Side-chain changes in a minibinder against a Rhodopseudomonas transcriptional regulator

Target sequence: MSRPGDDYLVKARAAWGNELPDWIEELAKEANRITARSLAKRLGYSNAVISFVLGRKYKGDMKRVEEIVRGALLGSTVICPIVGEIGRDQCLEHQKLGNTGASAIRAAIARECSSGRCQHSRLKPKE

Starting 80-residue binder: PSVEEIVDAFRTFFTRVYQANKRSGSLSAEDVAELRAILRLARDPEARARIRTILADIREDDSPISQLIYRIADEVLSAQ

Predicted structure:
């Protein structure tokens, strides 16, 4: 039986609507479970910032918050077509890095992430 | 400015200042002046209540910058 009070998942669904990302949903569930204060401390943020993010009112670097949340809360792995099993946060970092020119492997990762074929990629196909 | 615009201005201020100053734990005179200006615009009871809700979250953060912002904001809102 849930008690009356804060329900960050309800708040997040209301604020984000049909655009609710999986990482926001997980953030909200964890905030309900351990409190927004505890979660903020664990993630290295102010609890005010966590509340802003959940309410779609955050005015800072949303992609950076996403990376941190995915690393801490979505620590499941993905199977990258190029490098094999990696953390989901590592997958997101690869997408962000692009082709640095550091190696043939880096170039292959960048091509796959931007290809539109990778189910883990959040990059939009170029129009 | 609308209630939402005033509350958003406070959120934007806090987000920027927290990120820029969480290591130093200090605020510039310009940032203090901006904080005071935003809060003085918050005359509507709804805006004040919403900012007080945000301040409750800020108060619970141990960081020096959050505590400093809380003390200044509490002072301004209490004087109004």
């Amino acid at each position: 039986m849930s008690r009356p009070g804060d329900d960050y998942l309800v708040k997040a669904r209301a604020a984000w609507g049909n655009e609710l990302p999986d990482w926001i949903e997980e953030l909200a569930k964890e905030a309900n479970r351990i409190t927004a204060r505890s979660l903020a401390k664990r993630l290295g943020y102010s609890n005010a910032v966590i509340s802003f993010v959940l309410g779609r009112k955050y005015k800072g670097d949303m992609k950076r918050v996403e990376e941190i949340v995915r690393g801490a809360l979505l620590g499941s792995t993905v199977i990258c077509p190029i490098v094999g099993e990696i953390g989901r946060d590592q997958c997101l970092e690869h997408q962000k890095l692009g082709n640095t020119g550091a190696s043939a492997i880096r170039a292959a990762i960048a091509r796959e992430c931007s290809s539109g074929r990778c189910q883990h990629s959040r990059l939009k196909p170029k129009e | 400015p609308s209630v939402e615009e005033i509350v958003d201005a406070f959120r934007t201020f806090f987000t920027r200042v927290y990120q820029a100053n969480k290591r130093s734990g200090s605020l510039s005179a310009e940032d203090v002046a901006e904080l005071r200006a935003i809060l003085r615009l918050a005359r509507d009871p709804e805006a004040r209540a919403r900012i007080r809700t945000i301040l409750a979250d800020i108060r619970e953060d141990d960081s020096p910058i959050s505590q400093l912002i809380y003390r200044i904001a509490d002072e301004v809102l209490s004087a109004q």

The site on the regulator ran from Arg37 to Lys59, with small and aromatic residues flanked by basic ones. The binder met it mainly through helices 1 and 3 and the loop after helix 3. All structures and binding outcomes here came from calculation, not experiment. Each variant was compared with the baseline, the best design up to that point.

The first change was p.Phe14Tyr, in helix 1, where the phenylalanine lay against target Ser46, Ala48, Val49 and Phe52. The variant was predicted to bind more tightly and became the baseline. Tyrosine kept most of that packing and hydrogen-bonded to Ser46, so its hydroxyl probably suited this partly polar patch, although binder Asp57 and Asp61 lost hydrogen bonds.

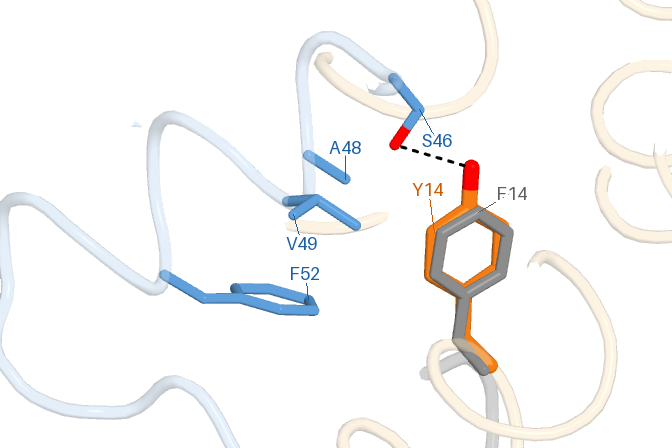
p.Phe14Tyr beside target Ser46, Ala48, Val49 and Phe52, with the old side chain gray, the new one orange and the target blue. Throughout, dashed lines are the polar contacts of just the one model drawn; the description keeps to bonds found in a majority of the models.

In p.Arg11Glu + p.Lys22Arg, the helix 1 arginine had rested on target Phe52 and Lys57 despite sharing the latter's charge, and the loop lysine had hydrogen-bonded to the target's Gly44 backbone. Predicted binding was weaker. Arg22 kept that bond and Glu11 formed a salt bridge with Lys57, but binder Glu4 lost its own, so one ion pair may simply have displaced another.

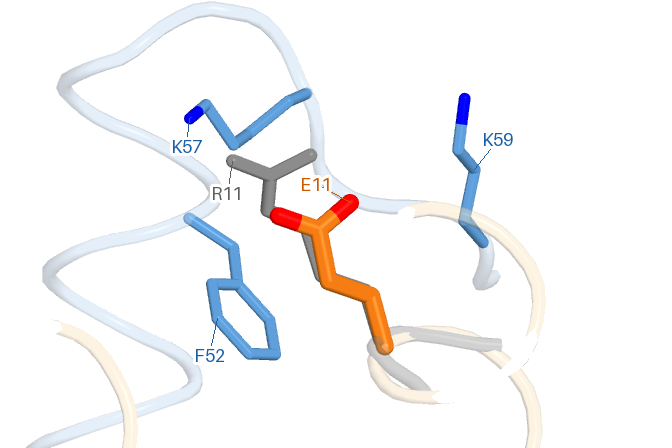
p.Arg11Glu with target Phe52, Lys57 and Lys59.

Next came p.Asp57Glu + p.Asp61Ala. Binder Asp57, in helix 3, had touched target Asn47 and Ala48 and hydrogen-bonded to Ser51, while loop residue Asp61 lay against Ser46. This variant was predicted to bind far more weakly, with no reliable placement. Either the longer acid or the lost carboxylate could have been responsible.

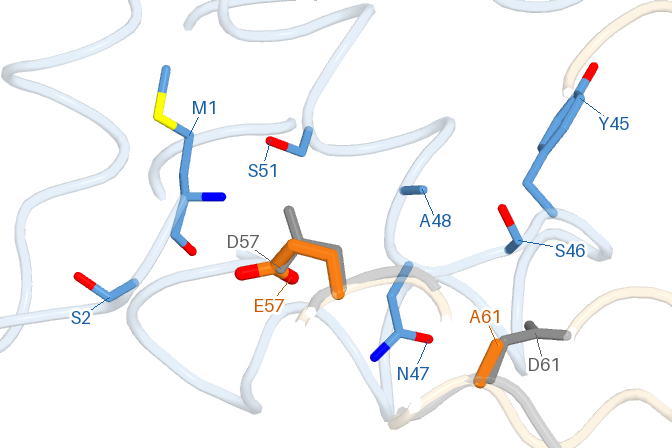
p.Asp57Glu + p.Asp61Ala overlaid on the baseline pose, near target Ser46, Asn47, Ala48 and Ser51.

With p.Tyr18Ile + p.Ser66Gln, the binder gave up a helix 1 ring that contacted target Tyr45 and Ser46, hydrogen-bonding to the latter's backbone, and a helix 4 serine that grazed Ser46. Modelled binding became much weaker, and the pose uncertain. Losing the ring was a plausible cause, though it was not tested separately.

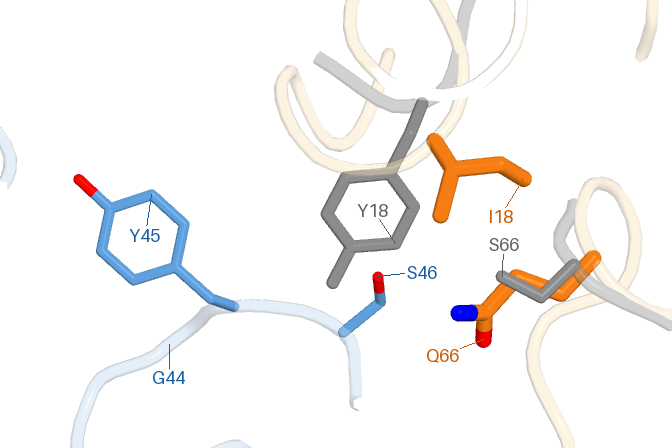
p.Tyr18Ile + p.Ser66Gln superposed on the baseline, by target Gly44, Tyr45 and Ser46.

Then p.Arg11Glu was tried alone, again removing the arginine from target Phe52 and Lys57. It was predicted to bind far more weakly and found no dependable pose. Matching the lysine's charge apparently could not replace arginine's packing, though the contacts did not explain the milder loss alongside p.Lys22Arg.

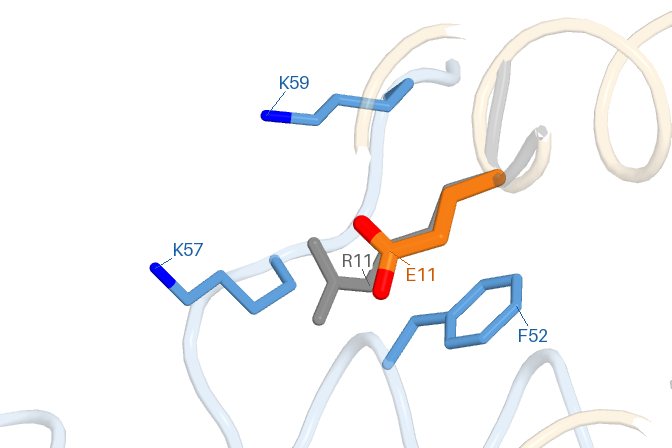
p.Arg11Glu placed on the baseline pose, with target Phe52, Lys57 and Lys59.

The same replacement at Arg11 appeared in p.Arg11Glu + p.Thr53Asp, where the helix 3 threonine had no lasting target contact. Computed binding was again much weaker, with the complex poorly defined. The added aspartate offered no rescue.

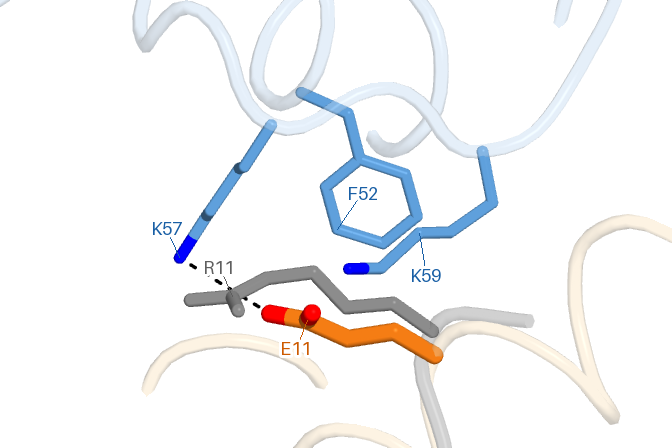
p.Arg11Glu near target Phe52, Lys57 and Lys59.

The pair p.Ile54Thr + p.Asp61Gln altered a helix 3 isoleucine touching target Phe52 and the aspartate beside Ser46. The model had it binding far more weakly and could not place it convincingly. Threonine may have covered the ring poorly, but the glutamine could also have contributed.

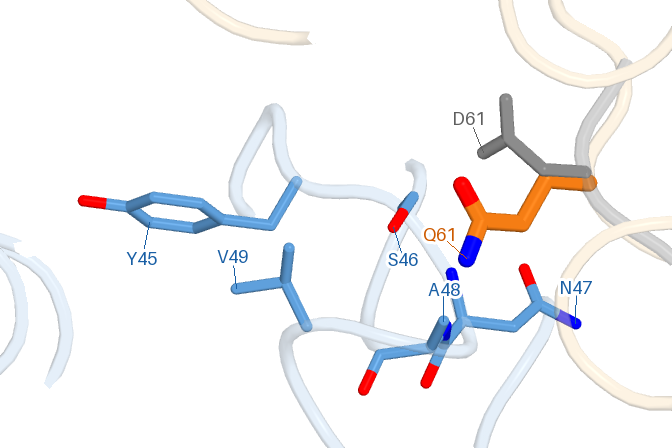
p.Asp61Gln overlaid on the baseline pose, near target Ser46, Asn47 and Ala48.

A single change, p.Ile54Lys, replaced that same neighbor of target Phe52. Much weaker binding was predicted, without a settled pose. Both replacements at this position were more polar, suggesting that the ring needed a hydrophobic partner.

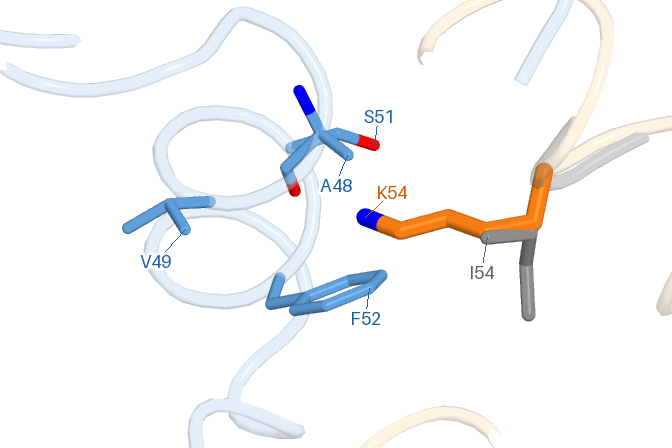
p.Ile54Lys superposed on the baseline, with target Ala48, Val49, Ser51 and Phe52.

On its own, p.Lys22Arg exchanged the lysine bonded to the target's Gly44 backbone. Predicted binding was essentially unchanged, and the baseline stood. Arginine only brushed Gly44, while binder Gln19 gained a hydrogen bond to Tyr58 and Tyr18 lost contact with Tyr45; these shifts may have balanced out.

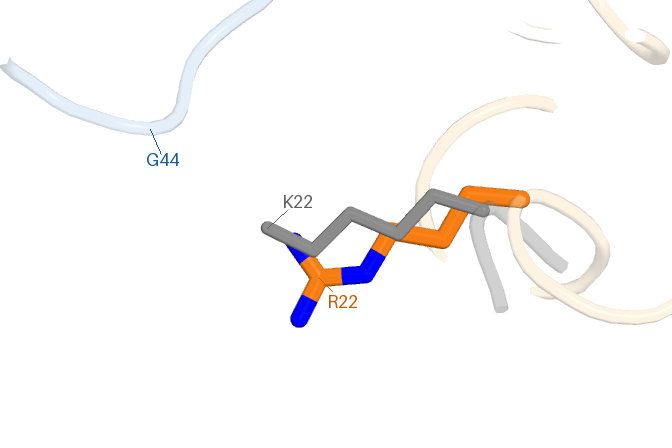
p.Lys22Arg beside target Gly44.

In helix 1, p.Asp8Gln + p.Thr15Trp replaced an aspartate salt-bridged to target Lys59 and a threonine against Tyr58. The variant was expected to bind far more weakly, and its position was unresolved. Lost charge pairing, crowding by tryptophan, or both could account for that.

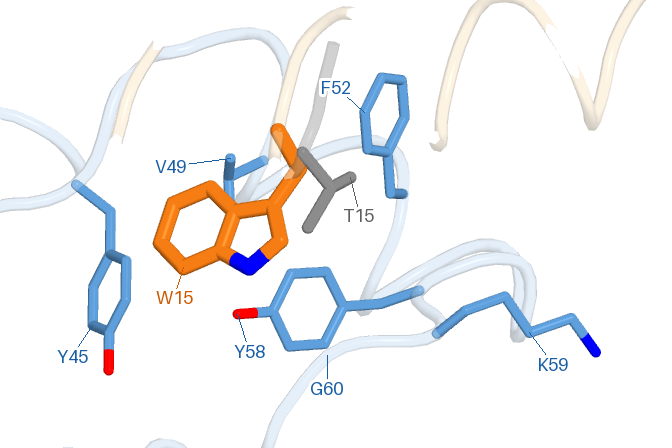
p.Thr15Trp among target Tyr45, Val49, Phe52, Tyr58 and Lys59.

Another replacement for the arginine on target Phe52 and Lys57 was p.Arg11Leu. It was predicted to bind more weakly. Leucine touched Phe52 and Tyr58 but left Lys57, which also lost its salt bridge with binder Glu4. Hydrophobic packing seemed to supply only part of what arginine did.

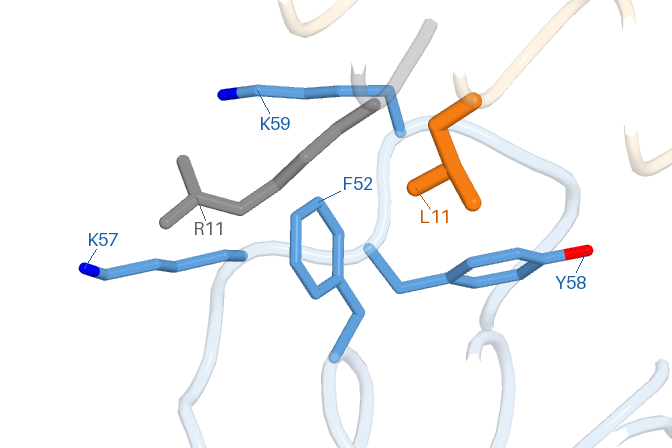
p.Arg11Leu with target Phe52, Lys57, Tyr58 and Lys59.

The change p.Asp8Ser addressed the partner of target Lys59 alone. Modelled binding weakened. Serine scarcely reached the lysine, and the missing salt bridge and packing were the likely cost.

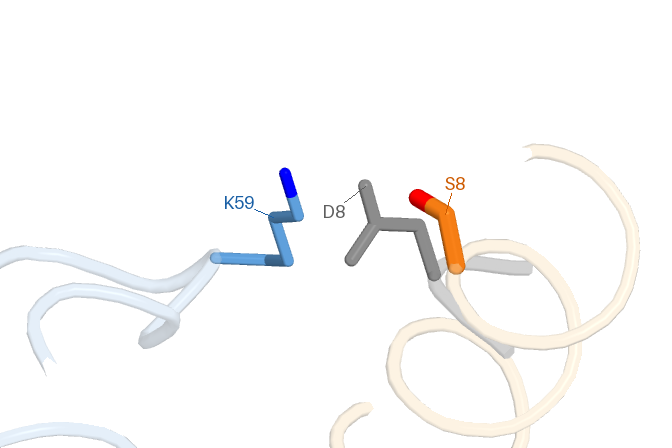
p.Asp8Ser facing target Lys59.

With p.Asp8Tyr, an aromatic ring took the place of the same salt-bridging aspartate. This was predicted to bind far more weakly and had no trustworthy pose. Every replacement here had removed the negative charge, and tyrosine's bulk perhaps added a penalty.

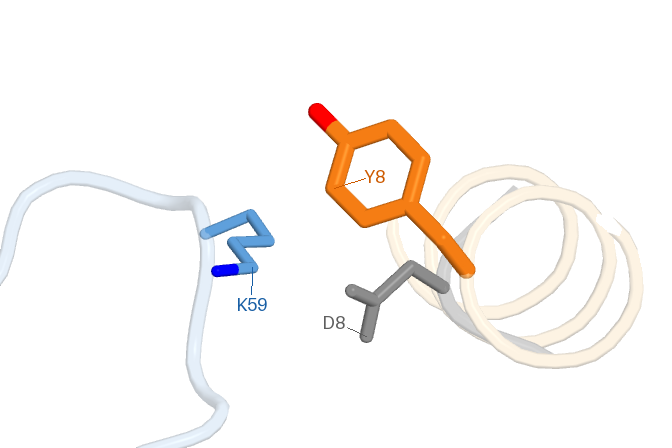
p.Asp8Tyr facing target Lys59.

In p.Tyr14Val + p.Asp57Lys, the tyrosine had spanned target Ser46, Ala48 and Phe52, and the aspartate had met Asn47, Ala48 and Ser51. Computed binding was far weaker, with no clear docking position. Removing the ring and bringing a positive charge to a basic site were both plausible causes.

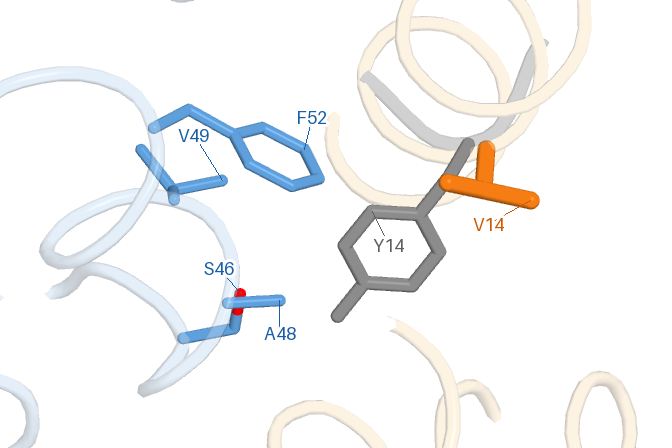
p.Tyr14Val laid onto the baseline pose, with target Ser46, Ala48, Val49 and Phe52.

The change p.Arg11Lys kept a positive charge where arginine had lain on target Phe52 and Lys57. The prediction was much weaker binding, with an uncertain pose. Since glutamate and leucine had also fallen short, arginine's flat guanidinium group, which can stack on aromatic rings, probably mattered more than charge alone.

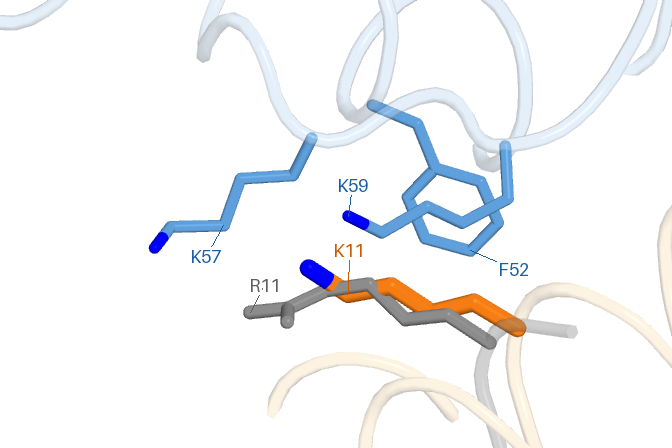
p.Arg11Lys near target Phe52, Lys57 and Lys59.

Neither residue in p.Gln19Glu + p.Arg23Gly, in helix 1 and the following loop, had a persistent target contact in the baseline. Together the changes were predicted to bind more tightly, and both were carried forward. Glu19 packed against and hydrogen-bonded to target Tyr58, while Gly23 made no steady contact. A carboxylate accepts hydrogen bonds well, and both changes reduced positive net charge near a basic surface, so the credit could not be divided.

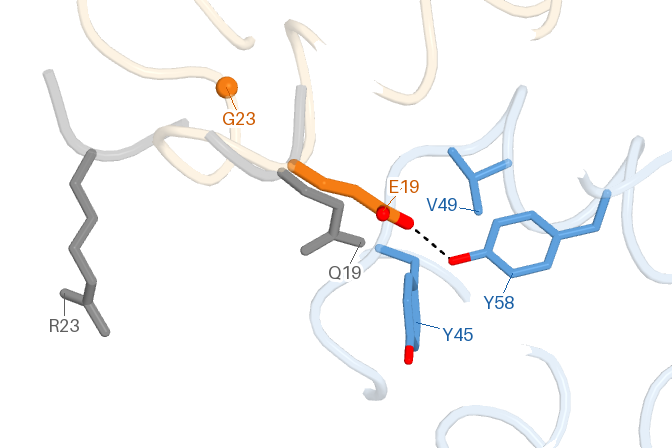
p.Gln19Glu + p.Arg23Gly, with target Tyr45, Val49 and Tyr58.

On that baseline, p.Tyr18Trp enlarged the ring resting on target Tyr45 and Ser46. Tighter binding was predicted, and this became the new baseline. Tryptophan kept both partners, and binder Tyr14 gained contact with Val49. The broader ring probably covered this patch better than tyrosine or the earlier isoleucine.

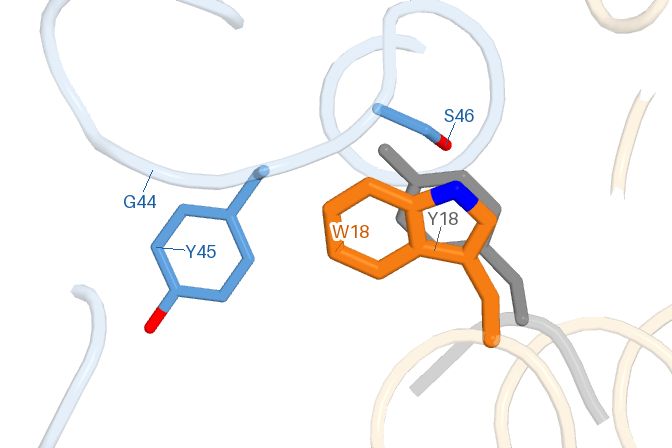
p.Tyr18Trp beside target Gly44, Tyr45 and Ser46.

The variant p.Ser63Ile + p.Ser66Asp altered serines in the loop and helix 4, neither then in steady contact with the target. It was predicted to bind far more weakly. Ile63 pressed on target Ser46 and Asp66 grazed it. Despite some gains elsewhere, binder Tyr14 lost packing on Ser46 and Val49, and Glu19 on Tyr58, suggesting that crowding had shifted helix 1.

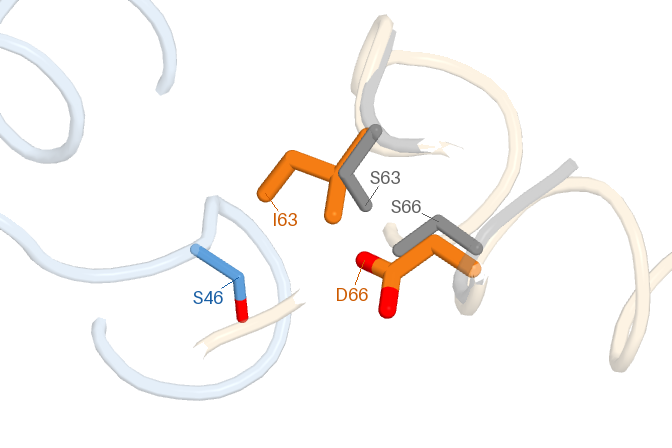
p.Ser63Ile + p.Ser66Asp around target Ser46.

The best design overall carried p.Phe14Tyr + p.Tyr18Trp + p.Gln19Glu + p.Arg23Gly. It was predicted to bind far more tightly than the starting binder, with a confidently modelled interface.

Final binder: PSVEEIVDAFRTFYTRVWEANKGSGSLSAEDVAELRAILRLARDPEARARIRTILADIREDDSPISQLIYRIADEVLSAQ

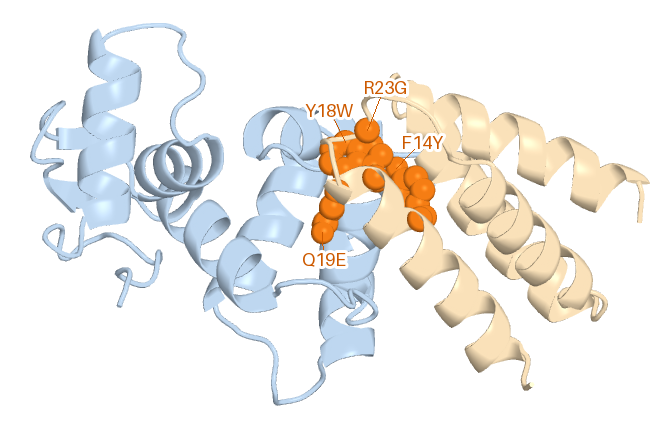
The final complex, with the target pale blue, the binder pale orange and the changed side chains as orange spheres.

The predictions favored aromatic residues on helix 1: tyrosine at binder position 14, bonding to target Ser46 and covering Ala48, Val49 and Phe52, and tryptophan at 18, against Tyr45 and Ser46. Target Phe52 was best served by binder Arg11 and hydrophobic Ile54. Around this core, they favored Asp8 beside target Lys59 and, as a pair, Glu19 against Tyr58 with Gly23 in the loop. Binder Thr15, Asp57 and Asp61 looked worth keeping, though they were only changed in combinations.

The predictions argued against replacing Arg11, even with lysine, removing the acid at 8, making position 54 polar, or enlarging Ser63 and Ser66 together near target Ser46.